# Varying a nanobody against acylphosphatase

The target is acylphosphatase from a Planctomycetaceae bacterium.

Target sequence: MTNSKKAMNVIRNRVIFTGRVQGVGFRYATNMQARSYRVGGYVRNLQDGTVELVIEGEREEVAWFIASVQERMTGVIKETNKTIEVASGEFAEFSVLY

Starting nanobody, numbered sequentially along the chain: QVQLQESGGGLVQPGGSLRLSCTASESIDSLNAVGWYRQISGKERELVARIRIIGDGADYSDSVKGRFTITRDNTKNTVYLQMNSLKRGDTAVYYCNAYTRAGGRLEDIWGQGTQVTVSS

Folding the sequences together gives this model.
């Protein structure tokens, strides 16, 4: 538990997964993994065939969640591209967007 | 609400071992994850290790990987943190944490903490 009401060290990562990542249960698996981490955000398919994950949380929590997704989906991911963004604090939960 | 009680902290020499216990007042199968955070004096609280109850596996911070092991005993509603090869830098208050998404919202449950001191 943080000792502050402010969300210290809360970050947003935008992650693009390339590879055979659509039509393989990627979004469902990511959503299930999110249940075990202190994160909010979403996962969705993009029109270019990639999967986009936007995730907010404490820096280490976000990193562990992303690593868990990479481990679970290791056979279909070719490349993972991460961009750090300013967290908005807008996500109360994690969801799949369609 | 589930309550958490830690035990097992104490004073130990560098290279020594301790085992922390965290007992929940209800079944841990209803929780999403149970684990340990620590607060080193003058620093913010950080995750040490976590068992994912809903998912599979455990998470470890890089600083404890290979030295600490987290396990659970569902019959006792208890999670254990075996801490081996302790270093002075492991000195901290260790907090048991659990969280749940039972209402859709993330809700944290914290223990009161147990002091671990590594000193020669």
């Amino acid at each position: 538990m943080t000792n502050s009401k402010k969300a210290m060290n809360v970050i947003r990562n935008r992650v693009i997964f390339t590879g055979r990542v659509q039509g393989v249960g990627f979004r469902y698996a990511t959503n299930m993994q999110a249940r075990s981490y202190r994160v909010g955000g979403y996962v969705r398919n993009l029109q270019d065939g990639t999967v986009e994950l936007v995730i907010e949380g404490e820096r280490e929590e976000v990193a562990w969640f992303i690593a868990s997704v990479q481990e679970r989906m290791t056979g279909v991911i070719k490349e993972t591209n991460k961009t750090i963004e300013v967290a908005s604090g807008e996500f109360a939960e994690f969801s799949v967007l369609y | 609400q589930v309550q958490l009680q830690e035990s097992g902290g104490g004073l130990v020499q560098p290279g020594g071992s301790l085992r922390l216990s965290c007992t929940a007042s209800e079944s841990i199968d209803s929780l999403n994850a149970v684990g340990w955070y620590r607060q080193i004096s003058g620093k913010e609280r950080e995750l040490v290790a976590r068992i994912r109850i809903i998912g599979d596996g455990a998470d470890y911070s890089d600083s404890v990987k290979g030295r600490f092991t987290i396990t659970r005993d569902n019959t006792k509603n208890t999670v254990y943190l075996q801490m081996n090869s302790l270093k002075r830098g492991d000195t901290a208050v260790y907090y048991c944490n659990a969280y749940t998404r039972a209402g859709g919202r993330l809700e944290d449950i914290w223990g009161q903490g147990t002091q671990v001191t590594v000193s020669s």

All structures and shifts in binding described here come from computation, not measurement.

## Trial 1. Ala33 to His

The Ala33 to His change in the binder's CDR1 is predicted to compromise affinity for the target. Ala33 only grazes target Ser36, and with histidine there the binder cannot be placed reliably. The ring may be too bulky for the space. The starting design remains the template, the best design so far, on which the next changes are made.

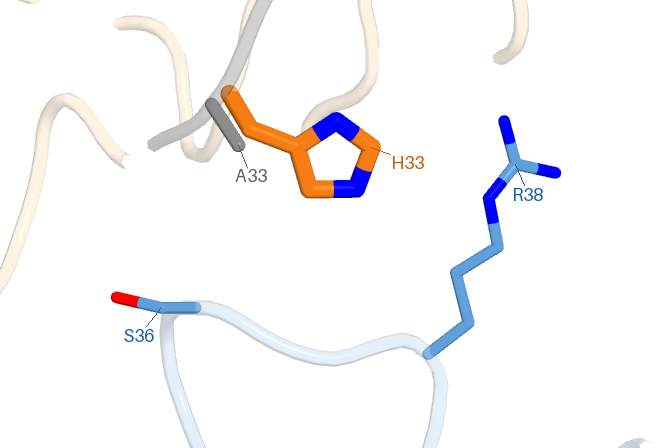
Ala33 to His beside target Ser36 and Arg38, with the old side chain gray, the new one orange and target residues blue. Each close-up shows one of several predicted models, with close polar atoms joined by dashes; the text follows the consensus of the predictions, so the two can differ.

## Trial 2. Arg52 to Tyr, Asp59 to Tyr, Asn97 to Lys, Gly104 to Tyr

If these four changes go ahead, the template is expected to remain the better binder. In CDR2, Arg52 and Asp59 both lie against target Tyr37 and hydrogen-bond to it, and Arg52 also rests on target Ser36. In CDR3, Asn97 and Gly104 merely brush the target. The variant has no dependable pose. Crowding around target Tyr37 is plausible, but no one change can be blamed.

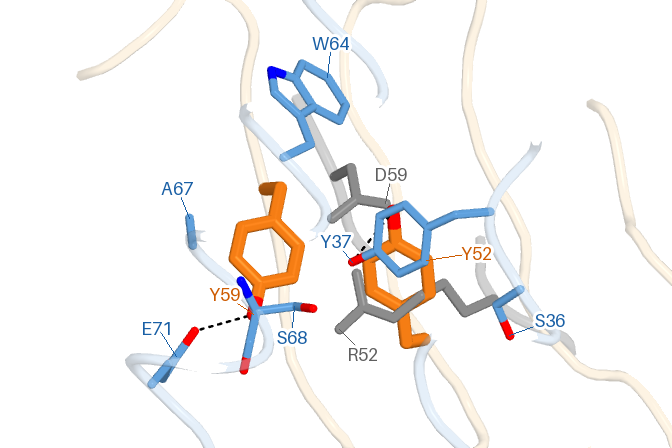
Arg52 to Tyr and Asp59 to Tyr near target Ser36, Tyr37, Trp64 and Glu71.

## Trial 3. Arg50 to Ser, Arg52 to Ile, Ile54 to Glu, Asp59 to Ile

With these CDR2 changes introduced, predicted affinity falls, and the template stands. Binder Arg50, Arg52 and Asp59 all press against target Tyr37, while Arg50 also forms a salt bridge with target Glu61 and Ile54 lies against target Arg35. Replacing them together may disturb too much of this patch, though the new complex is too uncertain to show how.

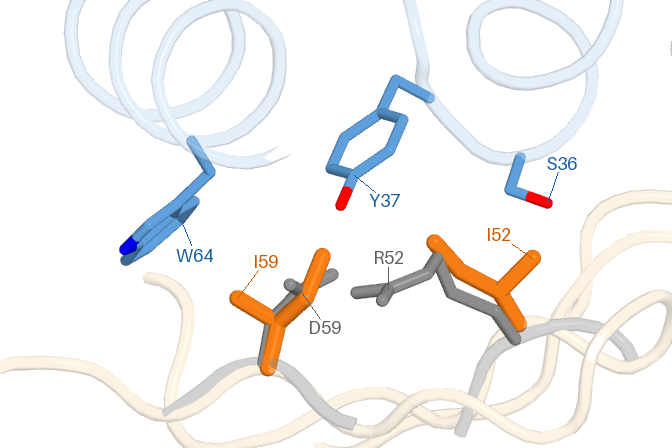
Arg52 to Ile and Asp59 to Ile, laid onto the earlier pose, with target Ser36, Tyr37 and Trp64.

## Trial 4. Ile53 to Leu, Gly55 to Asn, Ala58 to Lys, Thr100 to Leu

For this variant, the computed strength of binding persists. Binder positions 53, 58 and 100 make no lasting target contact before or after, and position 55 trades a glancing touch on target Ser36 for one on Gln33. Elsewhere, binder Arg101 gains a hydrogen bond to the target backbone, Asn32 loses one, and Asp59 stops packing against target Tyr37. These adjustments appear to balance, and the changes are not kept.

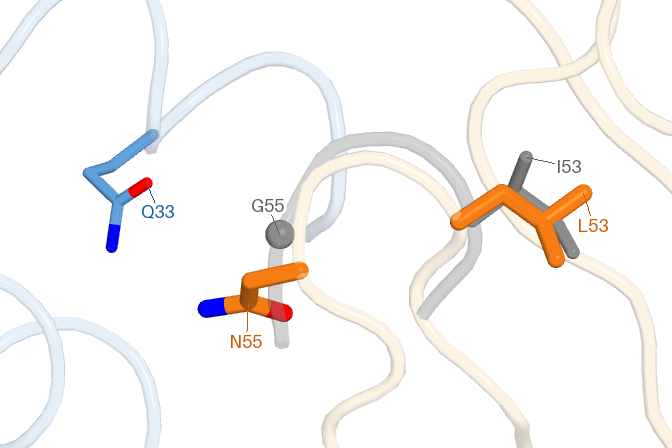
Gly55 to Asn and Ile53 to Leu with target Gln33, the old binder laid onto the new pose.

## Trial 5. Arg50 to Ser

As for Arg50 to Ser alone, the binder ends up binding better in the prediction. Serine gives up the packing on target Tyr37 and the salt bridge to Glu61, and only skims target Glu61 and Trp64. However, the binder's framework residues Tyr37 and Leu47 now meet target Glu58 and Glu61 respectively, and its Tyr99 adds a hydrogen bond to the backbone of target Arg38. The smaller side chain may let these neighbors settle closer. This variant becomes the template.

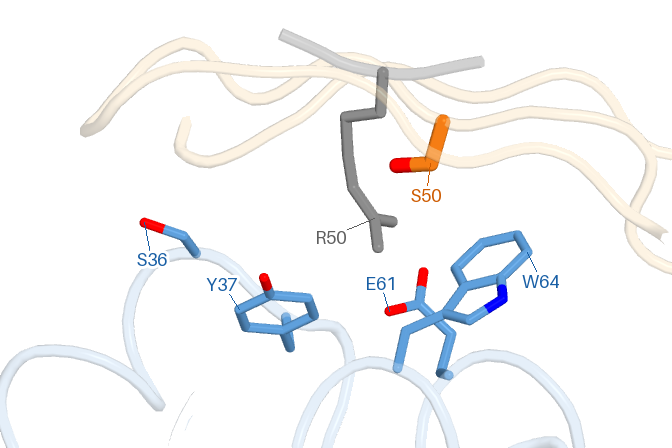
Arg50 to Ser with target Ser36, Tyr37, Glu61 and Trp64.

## Trial 6. Arg52 to Ile

The Arg52 to Ile change severely compromises predicted affinity. In the Ser50 template, Arg52 lies against target Ser36 and Tyr37, whereas the isoleucine variant finds no convincing placement. This particular template may depend on the longer side chain's reach, and it keeps Arg52.

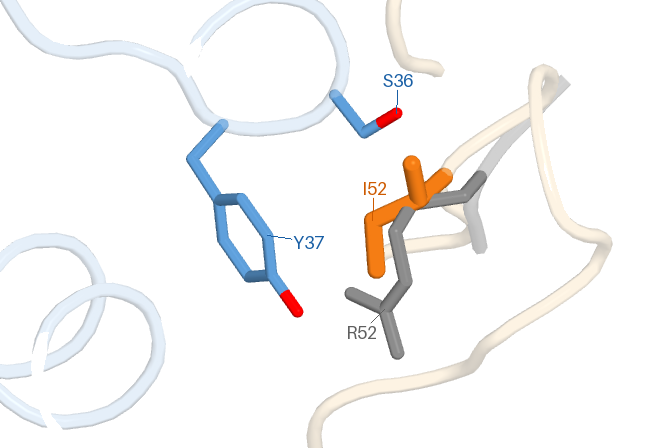
Arg52 to Ile, laid onto the earlier pose, with target Ser36 and Tyr37.

## Trial 7. Arg52 to Ile, Tyr99 to Leu, Arg105 to Lys, Leu106 to Pro

If these changes go ahead, the template is predicted to be by far the better binder, so it is retained. Its Tyr99 hydrogen-bonds to the target backbone from Ser36 to Arg38, and its Arg105 rests on target Ala92. Its Leu106 meets target Arg38 and pairs backbone to backbone with Ala92. Leucine lacks tyrosine's hydroxyl and proline lacks a backbone NH, so hydrogen bonds could be lost. No reliable pose confirms this, and Ile52 alone is already very costly in this template.

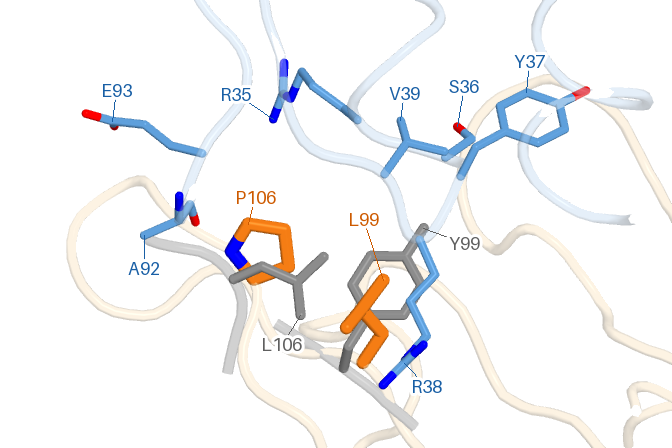
Tyr99 to Leu and Leu106 to Pro, laid onto the earlier pose, with target Arg35 through Val39, Ala92 and Glu93.

## Trial 8. Ser50 to Arg, Tyr99 to Arg, Gly104 to Ala, Leu106 to Val

With these changes introduced, modelled affinity rises, and the pose shifts. The restored Arg50 again meets target Tyr37 and pairs with Glu61. Arg99 retains tyrosine's hydrogen bond to the backbone of target Ser36, loses those to Tyr37 and Arg38, and adds its own salt bridge to target Glu61. That pairing may offset the cost of lying against the like-charged target Arg38.

Ala104 packs against target Glu93, which glycine hardly reaches, while Val106 gives up leucine's firmer contacts. Binder Asn32 and Ala33 gain contacts with target Ser36, and Arg52 gains a salt bridge to target Glu71. The credit cannot be divided from this trial, and all four changes enter the template.

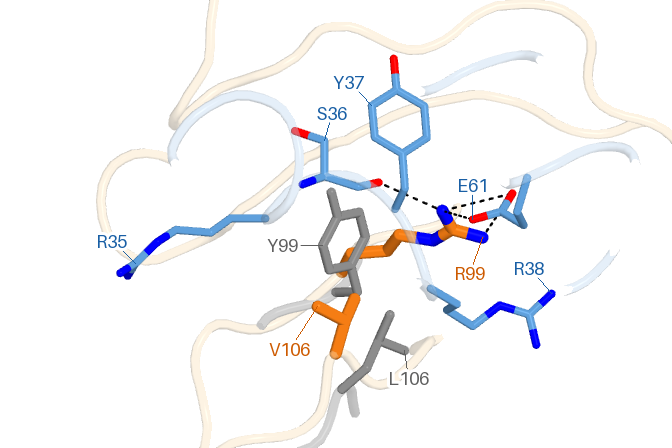
Tyr99 to Arg and Leu106 to Val with target Arg35 through Arg38 and Glu61, the old binder laid onto the new pose.

## Trial 9. Arg99 to Tyr, Thr100 to Leu, Ala104 to Gly, Val106 to Phe

For this variant, the predicted strength of binding shrinks. Tyr99 lies along target Ser36 to Arg38 but cannot form the salt bridge to Glu61. Gly104 loses the packing on target Glu93, Phe106 only grazes target Ala92, and position 100 stays out of contact. Weaker engagement of the target's glutamates is a possible cause. The template is unchanged.

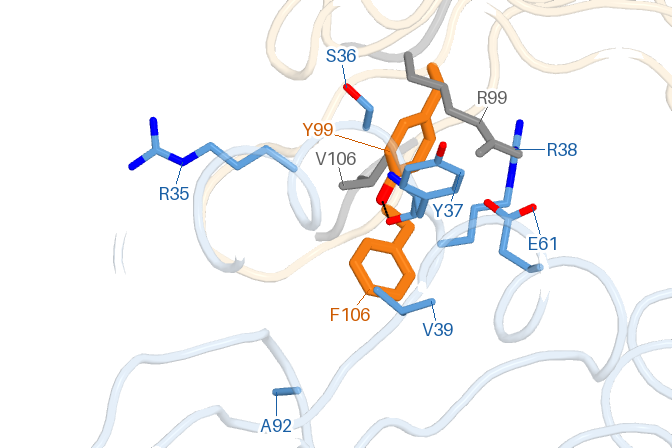
Arg99 to Tyr and Val106 to Phe with target Arg35 through Val39, Glu61 and Ala92.

## Trial 10. Asp59 to Tyr

As for Asp59 to Tyr, the binder is predicted to end up binding far worse. Asp59 hydrogen-bonds to target Tyr37 and fits against both that ring and target Trp64. The variant yields no trustworthy pose, but a site bordered by aromatic rings may suit a short hydrogen-bond acceptor and lack room for another ring. Asp59 stays.

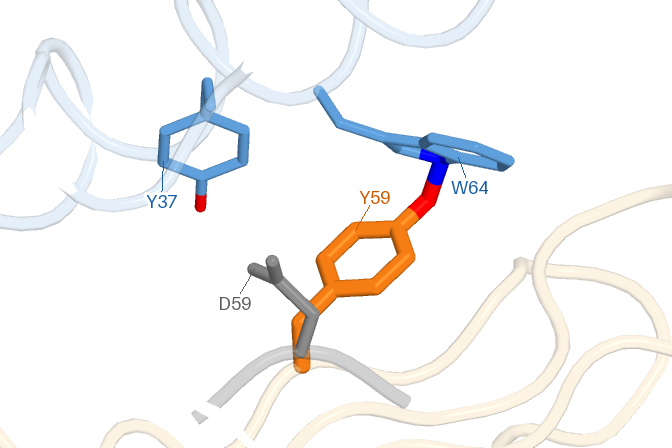
Asp59 to Tyr with target Tyr37 and Trp64.

## Trial 11. Gly55 to Asn

The Gly55 to Asn change in CDR2 compromises computed affinity. Glycine lightly touches target Met32, Gln33, Ser36 and Arg72, while asparagine gains a hydrogen bond to Gln33, so the contacts do not explain the loss. Glycine's backbone freedom may matter more here than in the starting design, which tolerates this change among others in trial 4. Gly55 is retained.

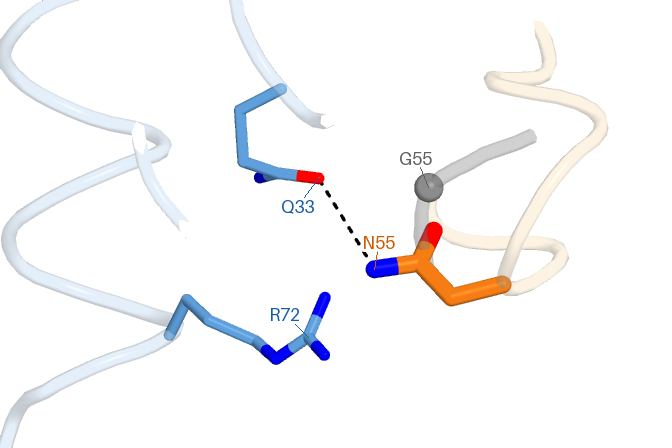
Gly55 to Asn with target Gln33 and Arg72, the old binder laid onto the new pose.

## Trial 12. Arg50 to Met, Arg52 to Lys, Asp56 to Ser, Ala104 to Pro

If these changes go ahead, the template is expected to be roughly matched as a binder. Met50 and Lys52 preserve the contacts with target Tyr37 but lose the salt bridges to target Glu61 and Glu71. Ser56 keeps a backbone hydrogen bond to target Gln33 while leaving Arg72, and Pro104 loosens the contact with target Glu93. Binder Ile54 gains a backbone hydrogen bond to target Ser36. Packing at positions 50 and 52 may thus matter more than charge pairing, although compensation is possible. The template stands.

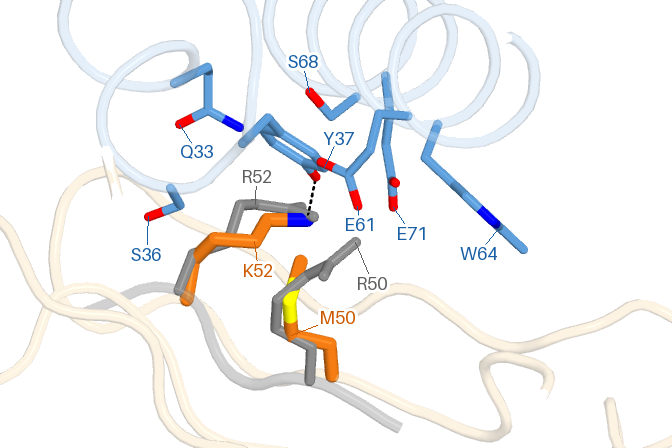
Arg52 to Lys and Arg50 to Met near target Ser36, Tyr37, Glu61 and Glu71.

## Trial 13. Ile54 to Leu

With Ile54 to Leu introduced, predicted affinity holds steady. Either isomer lies against target Arg35, though leucine loses the packing on target Met32. This CDR2 position seems tolerant of a different aliphatic shape. The template keeps Ile54.

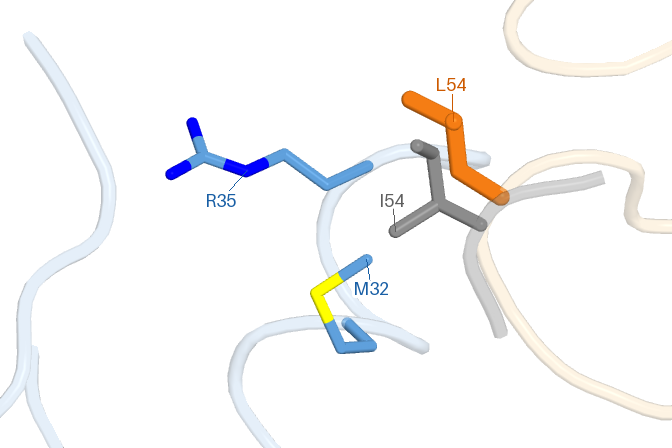
Ile54 to Leu with target Met32 and Arg35.

## Trial 14. Asn32 to Pro, Arg50 to Ile, Asp56 to Glu, Asp108 to Glu

For this variant, the modelled strength of binding shrinks sharply, and the binder adopts a different pose. Asn32 hydrogen-bonds with target Arg35 and Ser36, whereas Pro32, unable to donate a hydrogen bond, sits on target Ala67 and Glu71. Ile50 lands on target Ala63 and Trp64, Glu56 loses the bond to target Gln33, and Glu108 loses the salt bridge to target Arg38. Disturbing several polar anchors together may release the original orientation. None of the changes is kept.

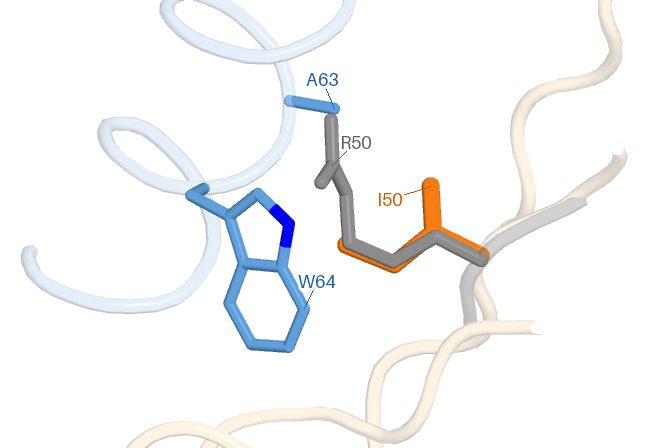
Arg50 to Ile with target Ala63 and Trp64, the old binder laid onto the new pose.

## Trial 15. Arg99 to Gln

As for Arg99 to Gln, the binder ends up with far weaker predicted binding. Glutamine still rests on target Arg38, but loses the salt bridge to target Glu61 and the hydrogen bond to the Ser36 backbone. Charge repulsion also lingers, because binder Arg50 now lies close to target Arg38. This isolated change suggests that the polar contacts of Arg99 outweigh its awkward neighbor, and the template keeps it.

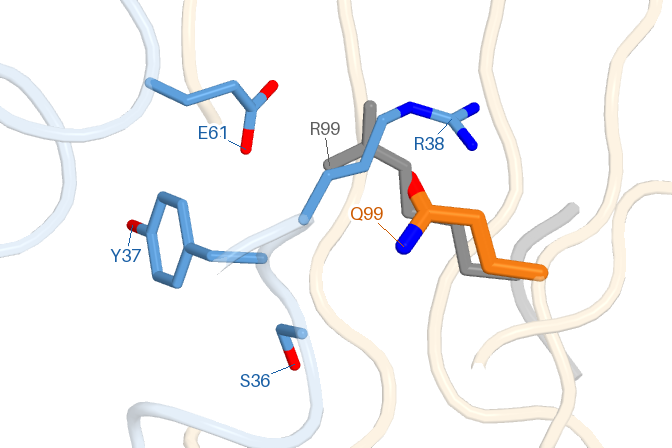
Arg99 to Gln with target Ser36, Tyr37, Arg38 and Glu61.

## Trial 16. Arg52 to Ile

The Arg52 to Ile change greatly boosts predicted affinity and is adopted. Isoleucine keeps the packing on target Ser36 and Tyr37 while giving up the hydrogen bond to Tyr37 and the salt bridge to Glu71. Binder Asn32 moves its packing from target Arg35 to Ser36, which binder Ala33 leaves. Binder Ile54 gains a backbone hydrogen bond to target Ser36, and framework Ser61 reaches target Trp64.

A compact nonpolar side chain may allow a closer fit here. The same change is strongly unfavorable in trial 6, and the two templates differ only by the changes of trial 8, so its benefit depends on one or more of those.

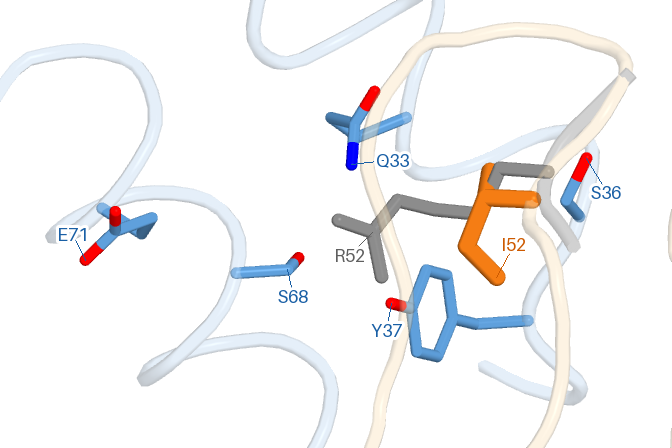
Arg52 to Ile with target Gln33, Ser36, Tyr37, Ser68 and Glu71.

## What the target asks of a binder

The best design overall is the variant from trial 16: QVQLQESGGGLVQPGGSLRLSCTASESIDSLNAVGWYRQISGKERELVARIIIIGDGADYSDSVKGRFTITRDNTKNTVYLQMNSLKRGDTAVYYCNARTRAGARVEDIWGQGTQVTVSS

It differs from the start by Arg52 to Ile, Tyr99 to Arg, Gly104 to Ala and Leu106 to Val. It is predicted to bind far better, with a confidently modelled interface.

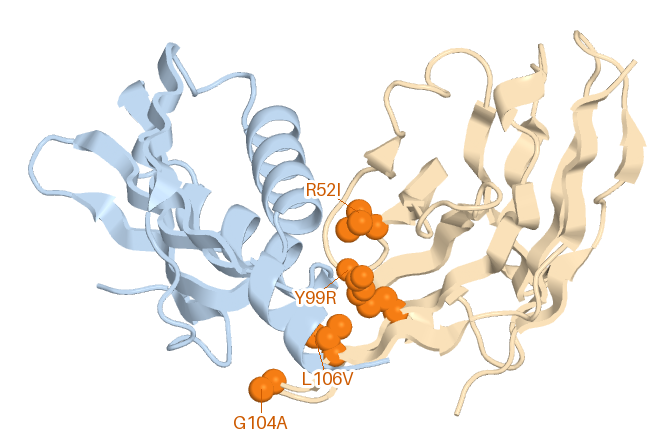
The final complex, with the target pale blue, the binder pale orange and side chains that differ from the start as orange spheres.

The predictions favor a binder that grips target Arg35 through Arg38, by backbone as well as side chains, while reaching Glu61 and Trp64 on a nearby helix. Binder Asn32, Arg99 and Arg101 supply hydrogen bonds to that backbone. Position 99 does best with arginine, long and positive enough to pair with target Glu61. Short acidic side chains serve at Asp59, against target Tyr37 and Trp64, and at Asp108, opposite target Arg38, although the latter is never varied alone.

Nonpolar packing completes the fit. The predictions favor isoleucine at binder position 52 in the company of Arg50, Arg99, Ala104 and Val106, and accept isoleucine or leucine at 54. Position 50 is more adaptable, with a preference that seems to depend on its neighbors. They disfavor histidine at 33, tyrosine at 59, glutamine at 99, asparagine at 55 in the later template, and replacing several polar anchors at once.